# Substitutions in a nanobody against a bacterial ketosteroid isomerase-like protein

A lone arginine supplies the only positive charge at this site on a bacterial ketosteroid isomerase-like protein. It sits on a strand, in a surface that mixes acidic and hydrophobic side chains. The binder is a nanobody, numbered sequentially along its chain. All structures and outcomes here are computed, and none is measured.

Target sequence: MDDHITSIDEIMELERETCRRFQAGDVEFAMDQFVDNVVLLNPGSEILVGKEHERAALIEASKMKDLEMSWEPTEANVSASEDLAYVYGIIKIKTPDNVEMTEKYVTIWKKIDSKWKLALQIRNSNQ

Starting nanobody: EVQLVESGGGLVQAGGSLRLSCVASGIDDPGFFAAWYRQPPGNERDWVATIIAFLKFYADSVKGRFTVSRDNAKNTLYLQMNSLEPEDTATYYCWDMVNKIWGQGTLVTVSS

Backbone model:
């Protein structure tokens, strides 16, 4: 069995599950995937370090019941040594007044203590 | 009842900066859904920027020059406008997309 493909499938499923859990109100599942000192590169913002920033943001978004937000990973790639990976995908947002907005994202994952952990996240808005 | 009041508009020379504020009252949501629009003289309202929680979006014409932000403790939305051009002359409105409420607007005039 090719461990490289198994790692790709694992990371892709982790990202899909974070979206499902977020939509069900479970922000903490996503937070468990992050390293404590995750680097966040958000549109129009300074660099933020620390998963508390993302926790706060996702909690705020999850309370906005008129907001529709989802994301879907497109492709994951894993290093030959199975210690670094990246994923890119799409975030779709539908506002309470039915305006659709889209972002592209990239996540960088590292294998730490035999577990894949999200270490850096980039968001890039289409609008 | 929800009310939105814009302020900070005025006359500025091209290349200058202004910071607009939109104060929301009657909102009990820790973060509110808000957007900035502008209406140039004799024209329709054009979308400028939107902030939804941590998500920020901009019209192409203002990217890199304008920054939207908010202060949840004060229920205030900001629009920092840098490198202003005469084409930015407009009445600027904030819009609450949940309650479907417009503010009164604040006039920005950019002179050449």
């Amino acid at each position: 069995m090719d461990d490289h493909i198994t790692s790709i499938d694992e990371i892709m499923e982790l990202e899909r599950e974070t979206c499902r859990r977020f939509q069900a109100g479970d922000v903490e599942f996503a937070m468990d995937q992050f390293v404590d000192n995750v680097v966040l590169l958000n549109p129009g913002s300074e660099i933020l370090v620390g998963k508390e920033h993302e926790r706060a943001a996702l909690i705020e978004a999850s309370k906005m019941k008129d907001l529709e937000m989802s994301w879907e990973p497109t492709e994951a790639n894993v290093s030959a040594s199975e210690d670094l990976a990246y994923v890119y995908g799409i975030i779709k947002i539908k506002t309470p007044d039915n305006v659709e907005m889209t972002e592209k994202y990239v996540t960088i994952w590292k294998k730490i203590d035999s577990k894949w952990k999200l270490a850096l996240q980039i968001r890039n808005s289409n609008q | 009842e929800v009310q939105l009041v814009e302020s900070g508009g005025g006359l500025v020379q091209a290349g200058g900066s202004l910071r607009l504020s939109c104060v929301a009252s009657g909102i009990d949501d820790p973060g509110f859904f808000a957007a900035w629009y502008r209406q140039p003289p004799g024209n329709e309202r054009d979308w400028v920027a939107t902030i939804i929680a941590f998500l920020k979006f901009y019209a192409d014409s203002v990217k890199g020059r304008f920054t939207v932000s908010r202060d949840n403790a004060k229920n205030t939305l900001y629009l920092q406008m840098n490198s202003l051009e005469p084409e930015d002359t407009a009445t600027y409105y904030c819009w609450d997309m949940v309650n479907k409420i417009w503010g009164q607007g604040t006039l920005v005039t950019v002179s050449s």

Each round modifies the parent sequence, the best design up to that point.

## Round 1: Phe54 to Trp

Phe54, in the binder's CDR2, rests against target Ala57, Leu58 and Arg123. With tryptophan there, the binder's predicted hold loosens. No reliable pose emerges, so crowding by the larger ring is only a guess.

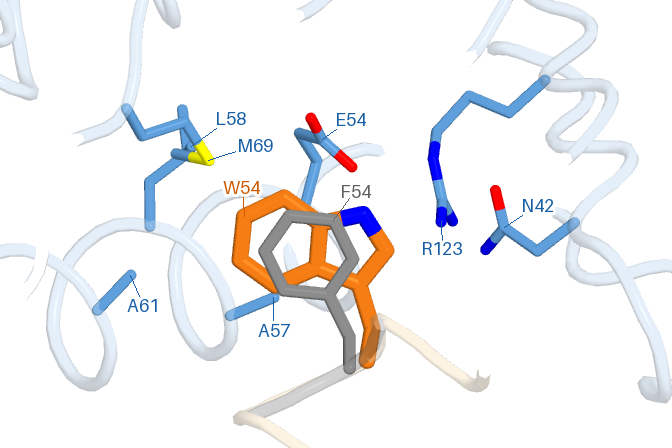
Phe54 to Trp near target Ala57, Leu58 and Arg123, with the old side chain gray, the new one orange and target residues blue. In every panel, a dashed line is a polar contact in that particular model; the text goes by what most predictions agree on, which may be fewer bonds.

## Round 2: Ile52 to Leu, Phe54 to Gly

Ile52, also in CDR2, meets target Leu67 and Thr95, while Phe54 lies as before. When both substitutions are modeled, the complex is destabilized. The pose is too uncertain to blame either one.

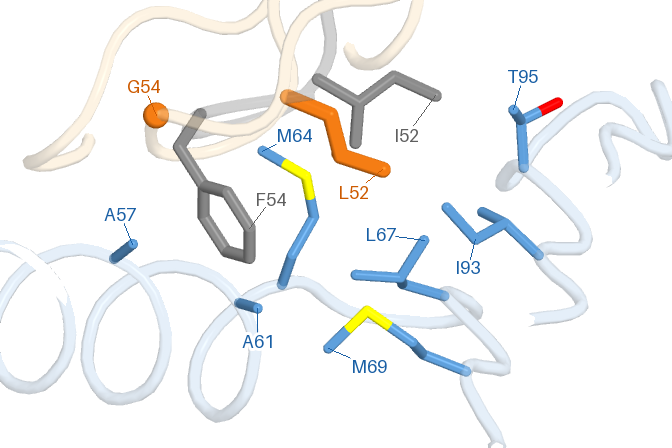
Ile52 to Leu and Phe54 to Gly, with target Ala57, Leu67 and Thr95.

## Round 3: Phe54 to Asp, Val98 to Lys

Phe54 is replaced alongside CDR3's Val98, which touches target Pro96. Predicted affinity stands far above the parent's, and both substitutions carry forward.

The binder shifts: Asp54 lies against target Leu48, and Lys98 forms a salt bridge with target Glu60, which binder Arg70 releases. The new ion pair plausibly helps, although binder Asp29 now approaches the same acid and neither substitution is tested alone.

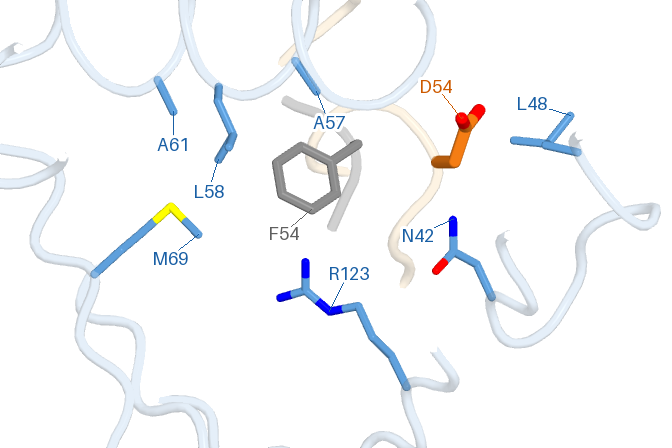
Phe54 to Asp, with target Leu48, Ala57 and Arg123.

## Round 4: Leu55 to Glu, Lys98 to Gly

CDR2's Leu55 contacts target Asn42 and Arg123, and Lys98 pairs with target Glu60. If tested, this variant is expected to finish far behind the parent.

Glu55 gains a salt bridge to target Arg123 but sits near target Glu103, and Gly98 makes no lasting contact. Repulsion and the lost lysine pairing could both contribute.

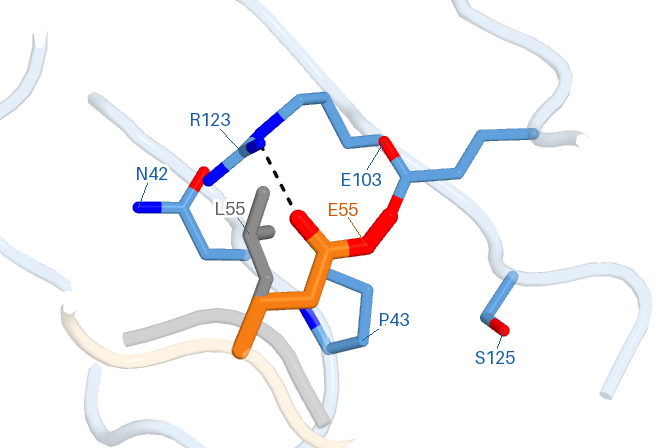
Leu55 to Glu, with target Pro43, Glu103 and Arg123.

## Round 5: Phe57 to Gln, Trp95 to Lys

CDR2's Phe57 covers target Ile93, Met101, Glu103, Ser125 and Gln127, while CDR3's Trp95 leans on target Pro96 and Asp97. Predicted binding moves sharply downward.

In a shifted pose, Gln57 hydrogen-bonds to the backbone of target Glu100, and Lys95 pairs with target Asp97. These polar contacts apparently cannot replace the broad packing of the rings.

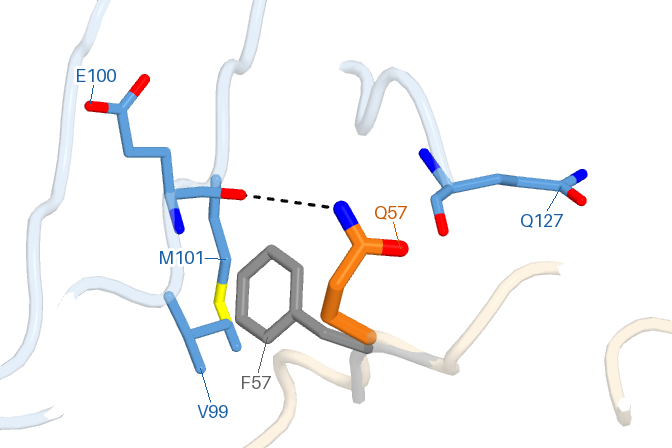
Phe57 to Gln near target Val99, Glu100 and Met101, with the old binder superimposed on the new pose.

## Round 6: Thr50 to Val, Asp54 to Ser

In CDR2, Thr50 touches target Met101 and Asp54 touches target Leu48. Applied to the parent, the pair strongly disfavors binding in the model. With no dependable pose, the cause stays open.

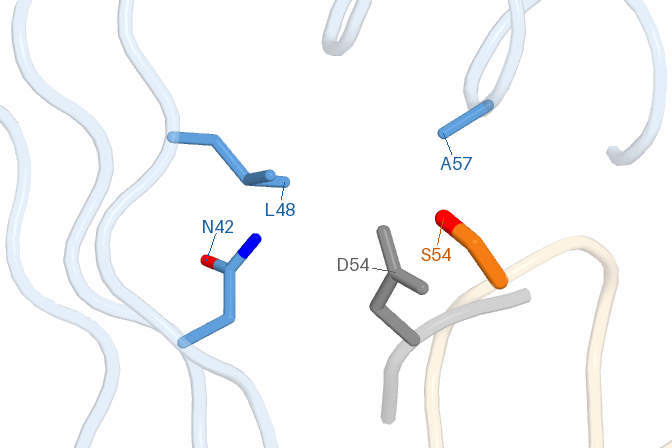
Asp54 to Ser, with target Asn42, Leu48 and Ala57.

## Round 7: Asp54 to Lys, Lys100 to Asp

Asp54 adjoins target Leu48, and CDR3's Lys100 forms a salt bridge with target Asp66. With both charges reversed, the predicted grip slackens greatly. The binder cannot be placed with confidence, though an acid facing target Asp66 would presumably be repelled.

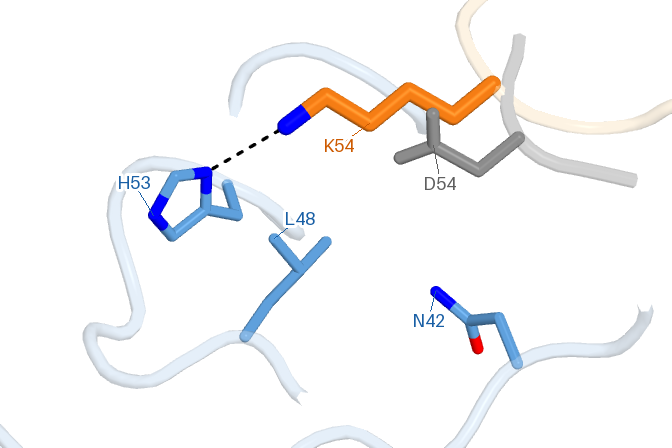
Asp54 to Lys, with target Asn42, Leu48 and His53.

## Round 8: Leu55 to Ile, Phe57 to Asp

Leu55 meets target Asn42 and Arg123, and Phe57 spans the strands around target Met101. Modeling the substitutions gives a less stable complex.

Ile55 reaches target Ile93, Met101, Glu103 and Arg123, but Asp57 retains only target Met101. Binder Lys56 and Lys63 also lose hydrogen bonds to the target's backbone. The isoleucine may only partly offset the missing ring.

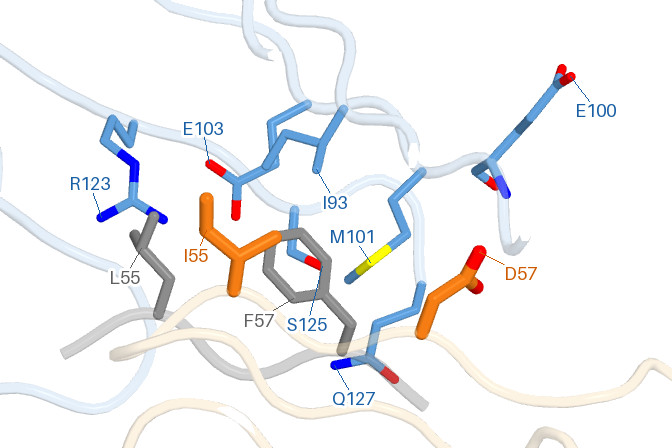
Leu55 to Ile and Phe57 to Asp, with target Ile93, Met101, Glu103 and Arg123.

## Round 9: Ile52 to Val, Tyr58 to Phe

Ile52 now only grazes target Leu67, Ile93, Thr95 and Met101, and CDR2's Tyr58 brushes target Gln127. Computed affinity falls far below the parent's. No trustworthy pose results, and such light contacts do not explain the loss.

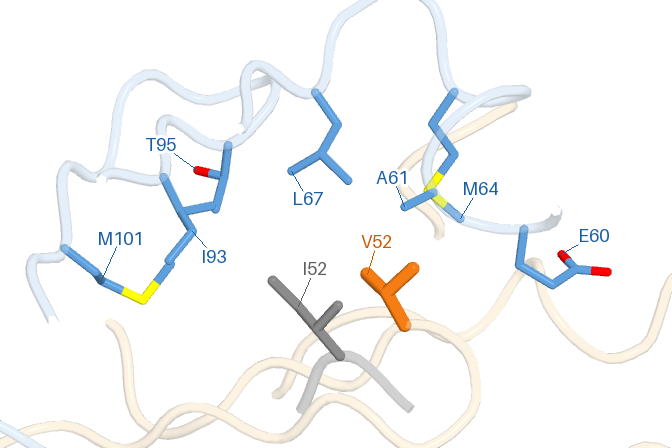
Ile52 to Val, with target Leu67, Ile93, Thr95 and Met101.

## Round 10: Leu55 to Ser

Leu55 lies against target Asn42 and Arg123. In a test, the serine variant is predicted to come out ahead, and it becomes the parent sequence.

Ser55 hydrogen-bonds to target Arg123, binder Lys56 settles against target Gly44, and binder Asp29 leaves target Glu60. A small, neutral hydroxyl seems to suit this polar spot, engaging the arginine without repelling target Glu103.

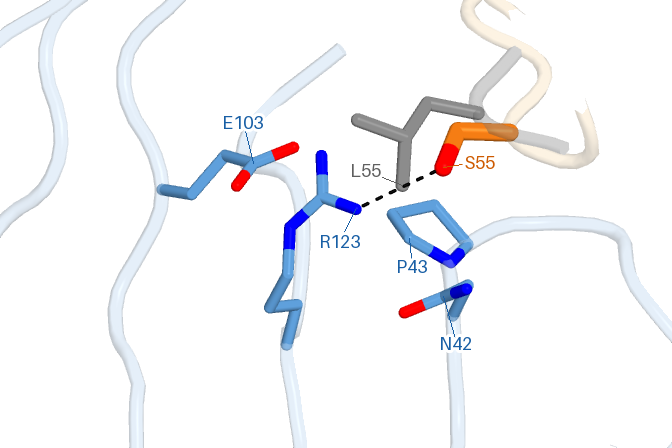
Leu55 to Ser, with target Asn42, Glu103 and Arg123.

## Round 11: Met97 to Thr, Lys100 to Tyr

CDR3's Met97 nestles among target Met64, Thr95 and Pro96, and Lys100 pairs with target Asp66. The predicted direction for binding is steeply down. The pose is unresolved, but shortening the methionine and removing the charge could each be costly.

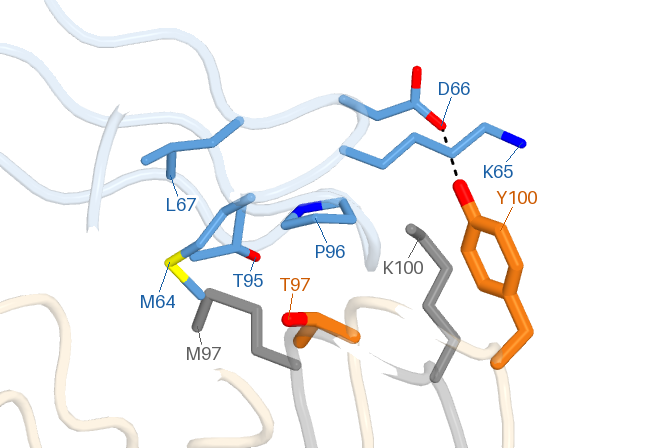
Met97 to Thr and Lys100 to Tyr, with target Met64, Asp66, Thr95 and Pro96.

## Round 12: Ala35 to Arg

Ala35, in CDR1, is only just in reach of target Asp97. Placed in the parent, arginine is computed to hinder binding severely.

Arg35 forms a salt bridge with target Asp97, hydrogen-bonds to target Thr95 and touches target Val99. However, framework Tyr37 loses its hydrogen bond and packing with that aspartate, and framework Trp47 leaves the valine. The long side chain probably displaces neighbors that already fit well.

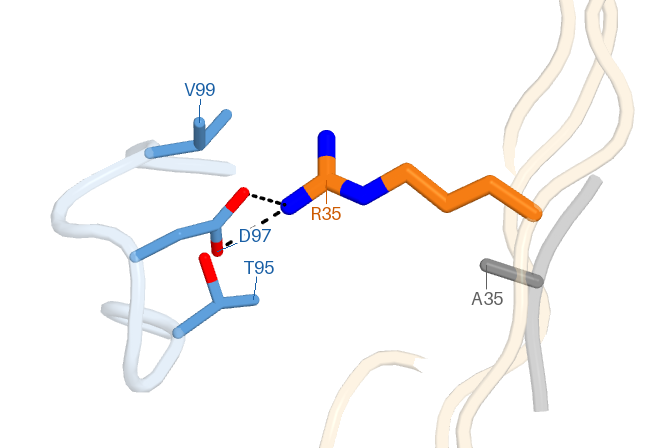
Ala35 to Arg, with target Thr95, Asp97 and Val99.

## Round 13: Ala53 to Val

CDR2's Ala53 sits against Ala57 on a target helix. With valine, the modeled hold weakens. Val53 finds no new partner, and binder Asp29 returns toward target Glu60, so the added bulk may nudge the binder unfavorably.

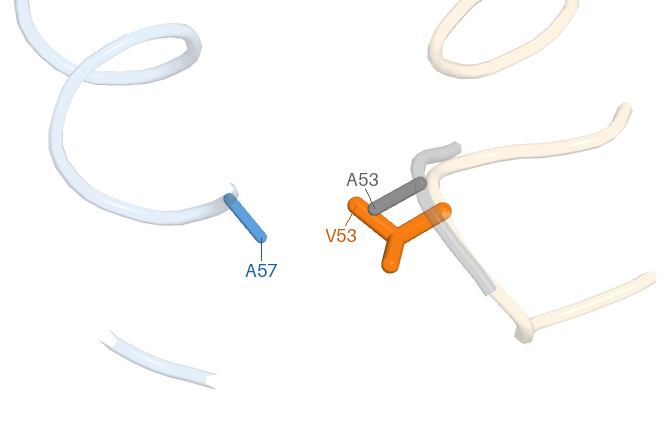
Ala53 to Val, with target Ala57.

## Round 14: Phe57 to Ser, Lys98 to Asp

Phe57 covers target Met101, Glu103 and Ser125, and Lys98 bridges to target Glu60. The modeled complex is heavily destabilized.

Ser57 hydrogen-bonds to target Gln127 but gives up target Glu103 and Ser125, while Asp98 faces target Glu60 with the same charge. Reduced packing and repulsion probably add up.

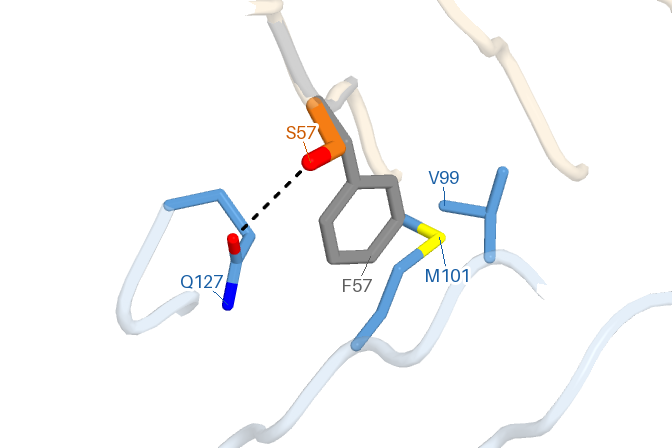
Phe57 to Ser near target Val99, Met101 and Gln127, with the old binder superimposed on the new pose.

## Round 15: Phe32 to Glu, Phe57 to Tyr

CDR1's Phe32 has no persistent target contact, whereas Phe57 lies across target Met101, Glu103 and Ser125. Predicted affinity rises above the parent's, and both substitutions are kept.

Tyr57 preserves that packing, extends to target Gln127 and hydrogen-bonds to target Glu103 and Arg123. A hydroxyl can both donate and accept, which suits this acid and base. Glu32 stays clear of the target, so tyrosine is the likelier cause, though it is not tested alone.

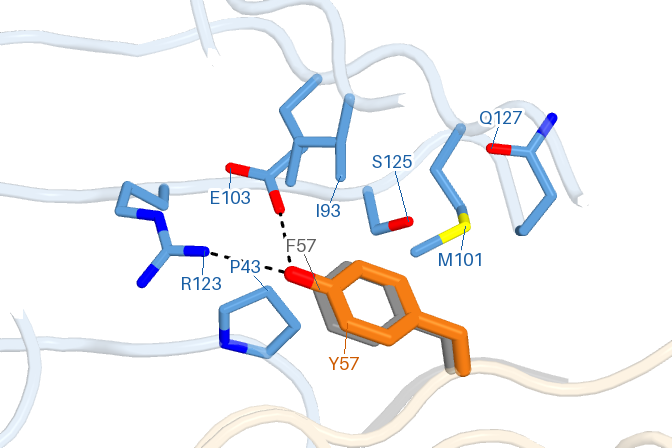
Phe57 to Tyr, with target Met101, Glu103, Arg123 and Ser125.

## Round 16: Ile52 to Leu, Asp54 to Pro

Ile52 skims target Leu67, Ile93, Thr95 and Met101, and Asp54 meets target Leu48. If tested, the variant is expected to run about level with the parent, which stays in place.

Leu52 packs against target Ile93 and Met101, and Pro54 against target Asn42 and Leu48. Binder Ser55 switches its hydrogen bond from target Arg123 to Asn42. Gains and losses seem to cancel, and a charge at binder position 54 appears dispensable here.

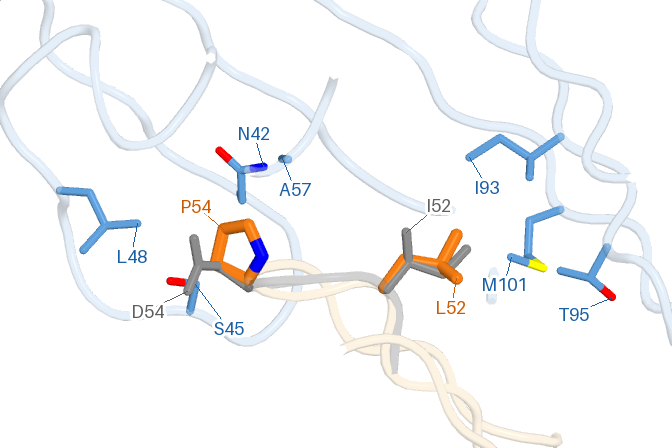
Ile52 to Leu and Asp54 to Pro, with target Asn42, Leu48, Ile93 and Met101.

## Round 17: Ser55 to Asp, Trp95 to Met

Ser55 touches target Pro43 and hydrogen-bonds to target Arg123, while Trp95 rests on target Pro96 and Asp97. Computed binding heads far downward.

Asp55 forms a salt bridge with the arginine, but Met95 loses target Pro96, and binder Phe33 and Ala53 lose helix contacts. The ion pair apparently fails to compensate, though the substitutions cannot be separated.

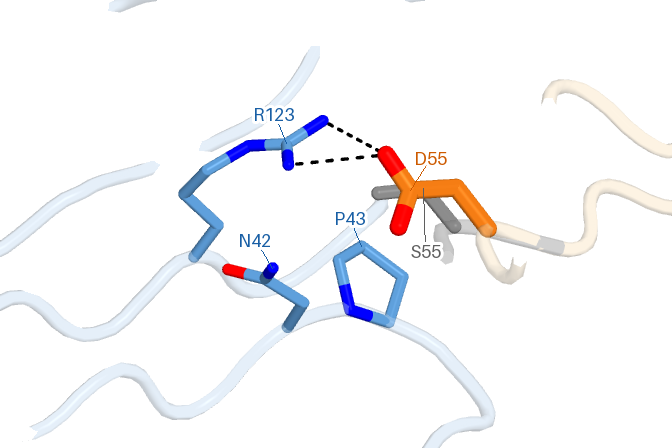
Ser55 to Asp, with target Asn42, Pro43 and Arg123.

## What the target wants

The best design comes from round 15 and carries Phe32 to Glu, Phe54 to Asp, Leu55 to Ser, Phe57 to Tyr and Val98 to Lys. Its interface is confidently modeled, and it is predicted to bind far better than the starting nanobody.

Final nanobody: EVQLVESGGGLVQAGGSLRLSCVASGIDDPGEFAAWYRQPPGNERDWVATIIADSKYYADSVKGRFTVSRDNAKNTLYLQMNSLEPEDTATYYCWDMKNKIWGQGTLVTVSS

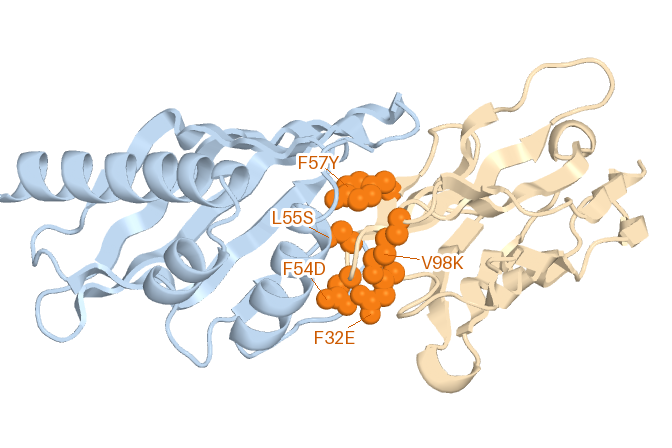
The final complex, with the target pale blue, the binder pale orange and side chains that differ from the start as orange spheres.

The predictions favor neutral hydroxyls facing target Arg123: serine at binder position 55, and tyrosine at 57, whose ring also covers target Met101. They favor lysines at binder positions 98 and 100, opposite target Glu60 and Asp66. Binder Phe33, Trp95 and Met97 supply hydrophobic packing from target Ala61 and Met64 across to Pro96, while binder Tyr37 holds target Asp97. Binder position 54 accommodates aspartate or, alongside Leu52, proline.

They disfavor extra bulk at binder positions 35 and 53, and tryptophan at 54 in the starting pose. Variants that remove the rings at 57 or 95, replace either CDR3 lysine, or put an acid at 55 all fare worse, although that evidence comes from paired substitutions. Above all, they caution against gaining a salt bridge at the expense of existing packing.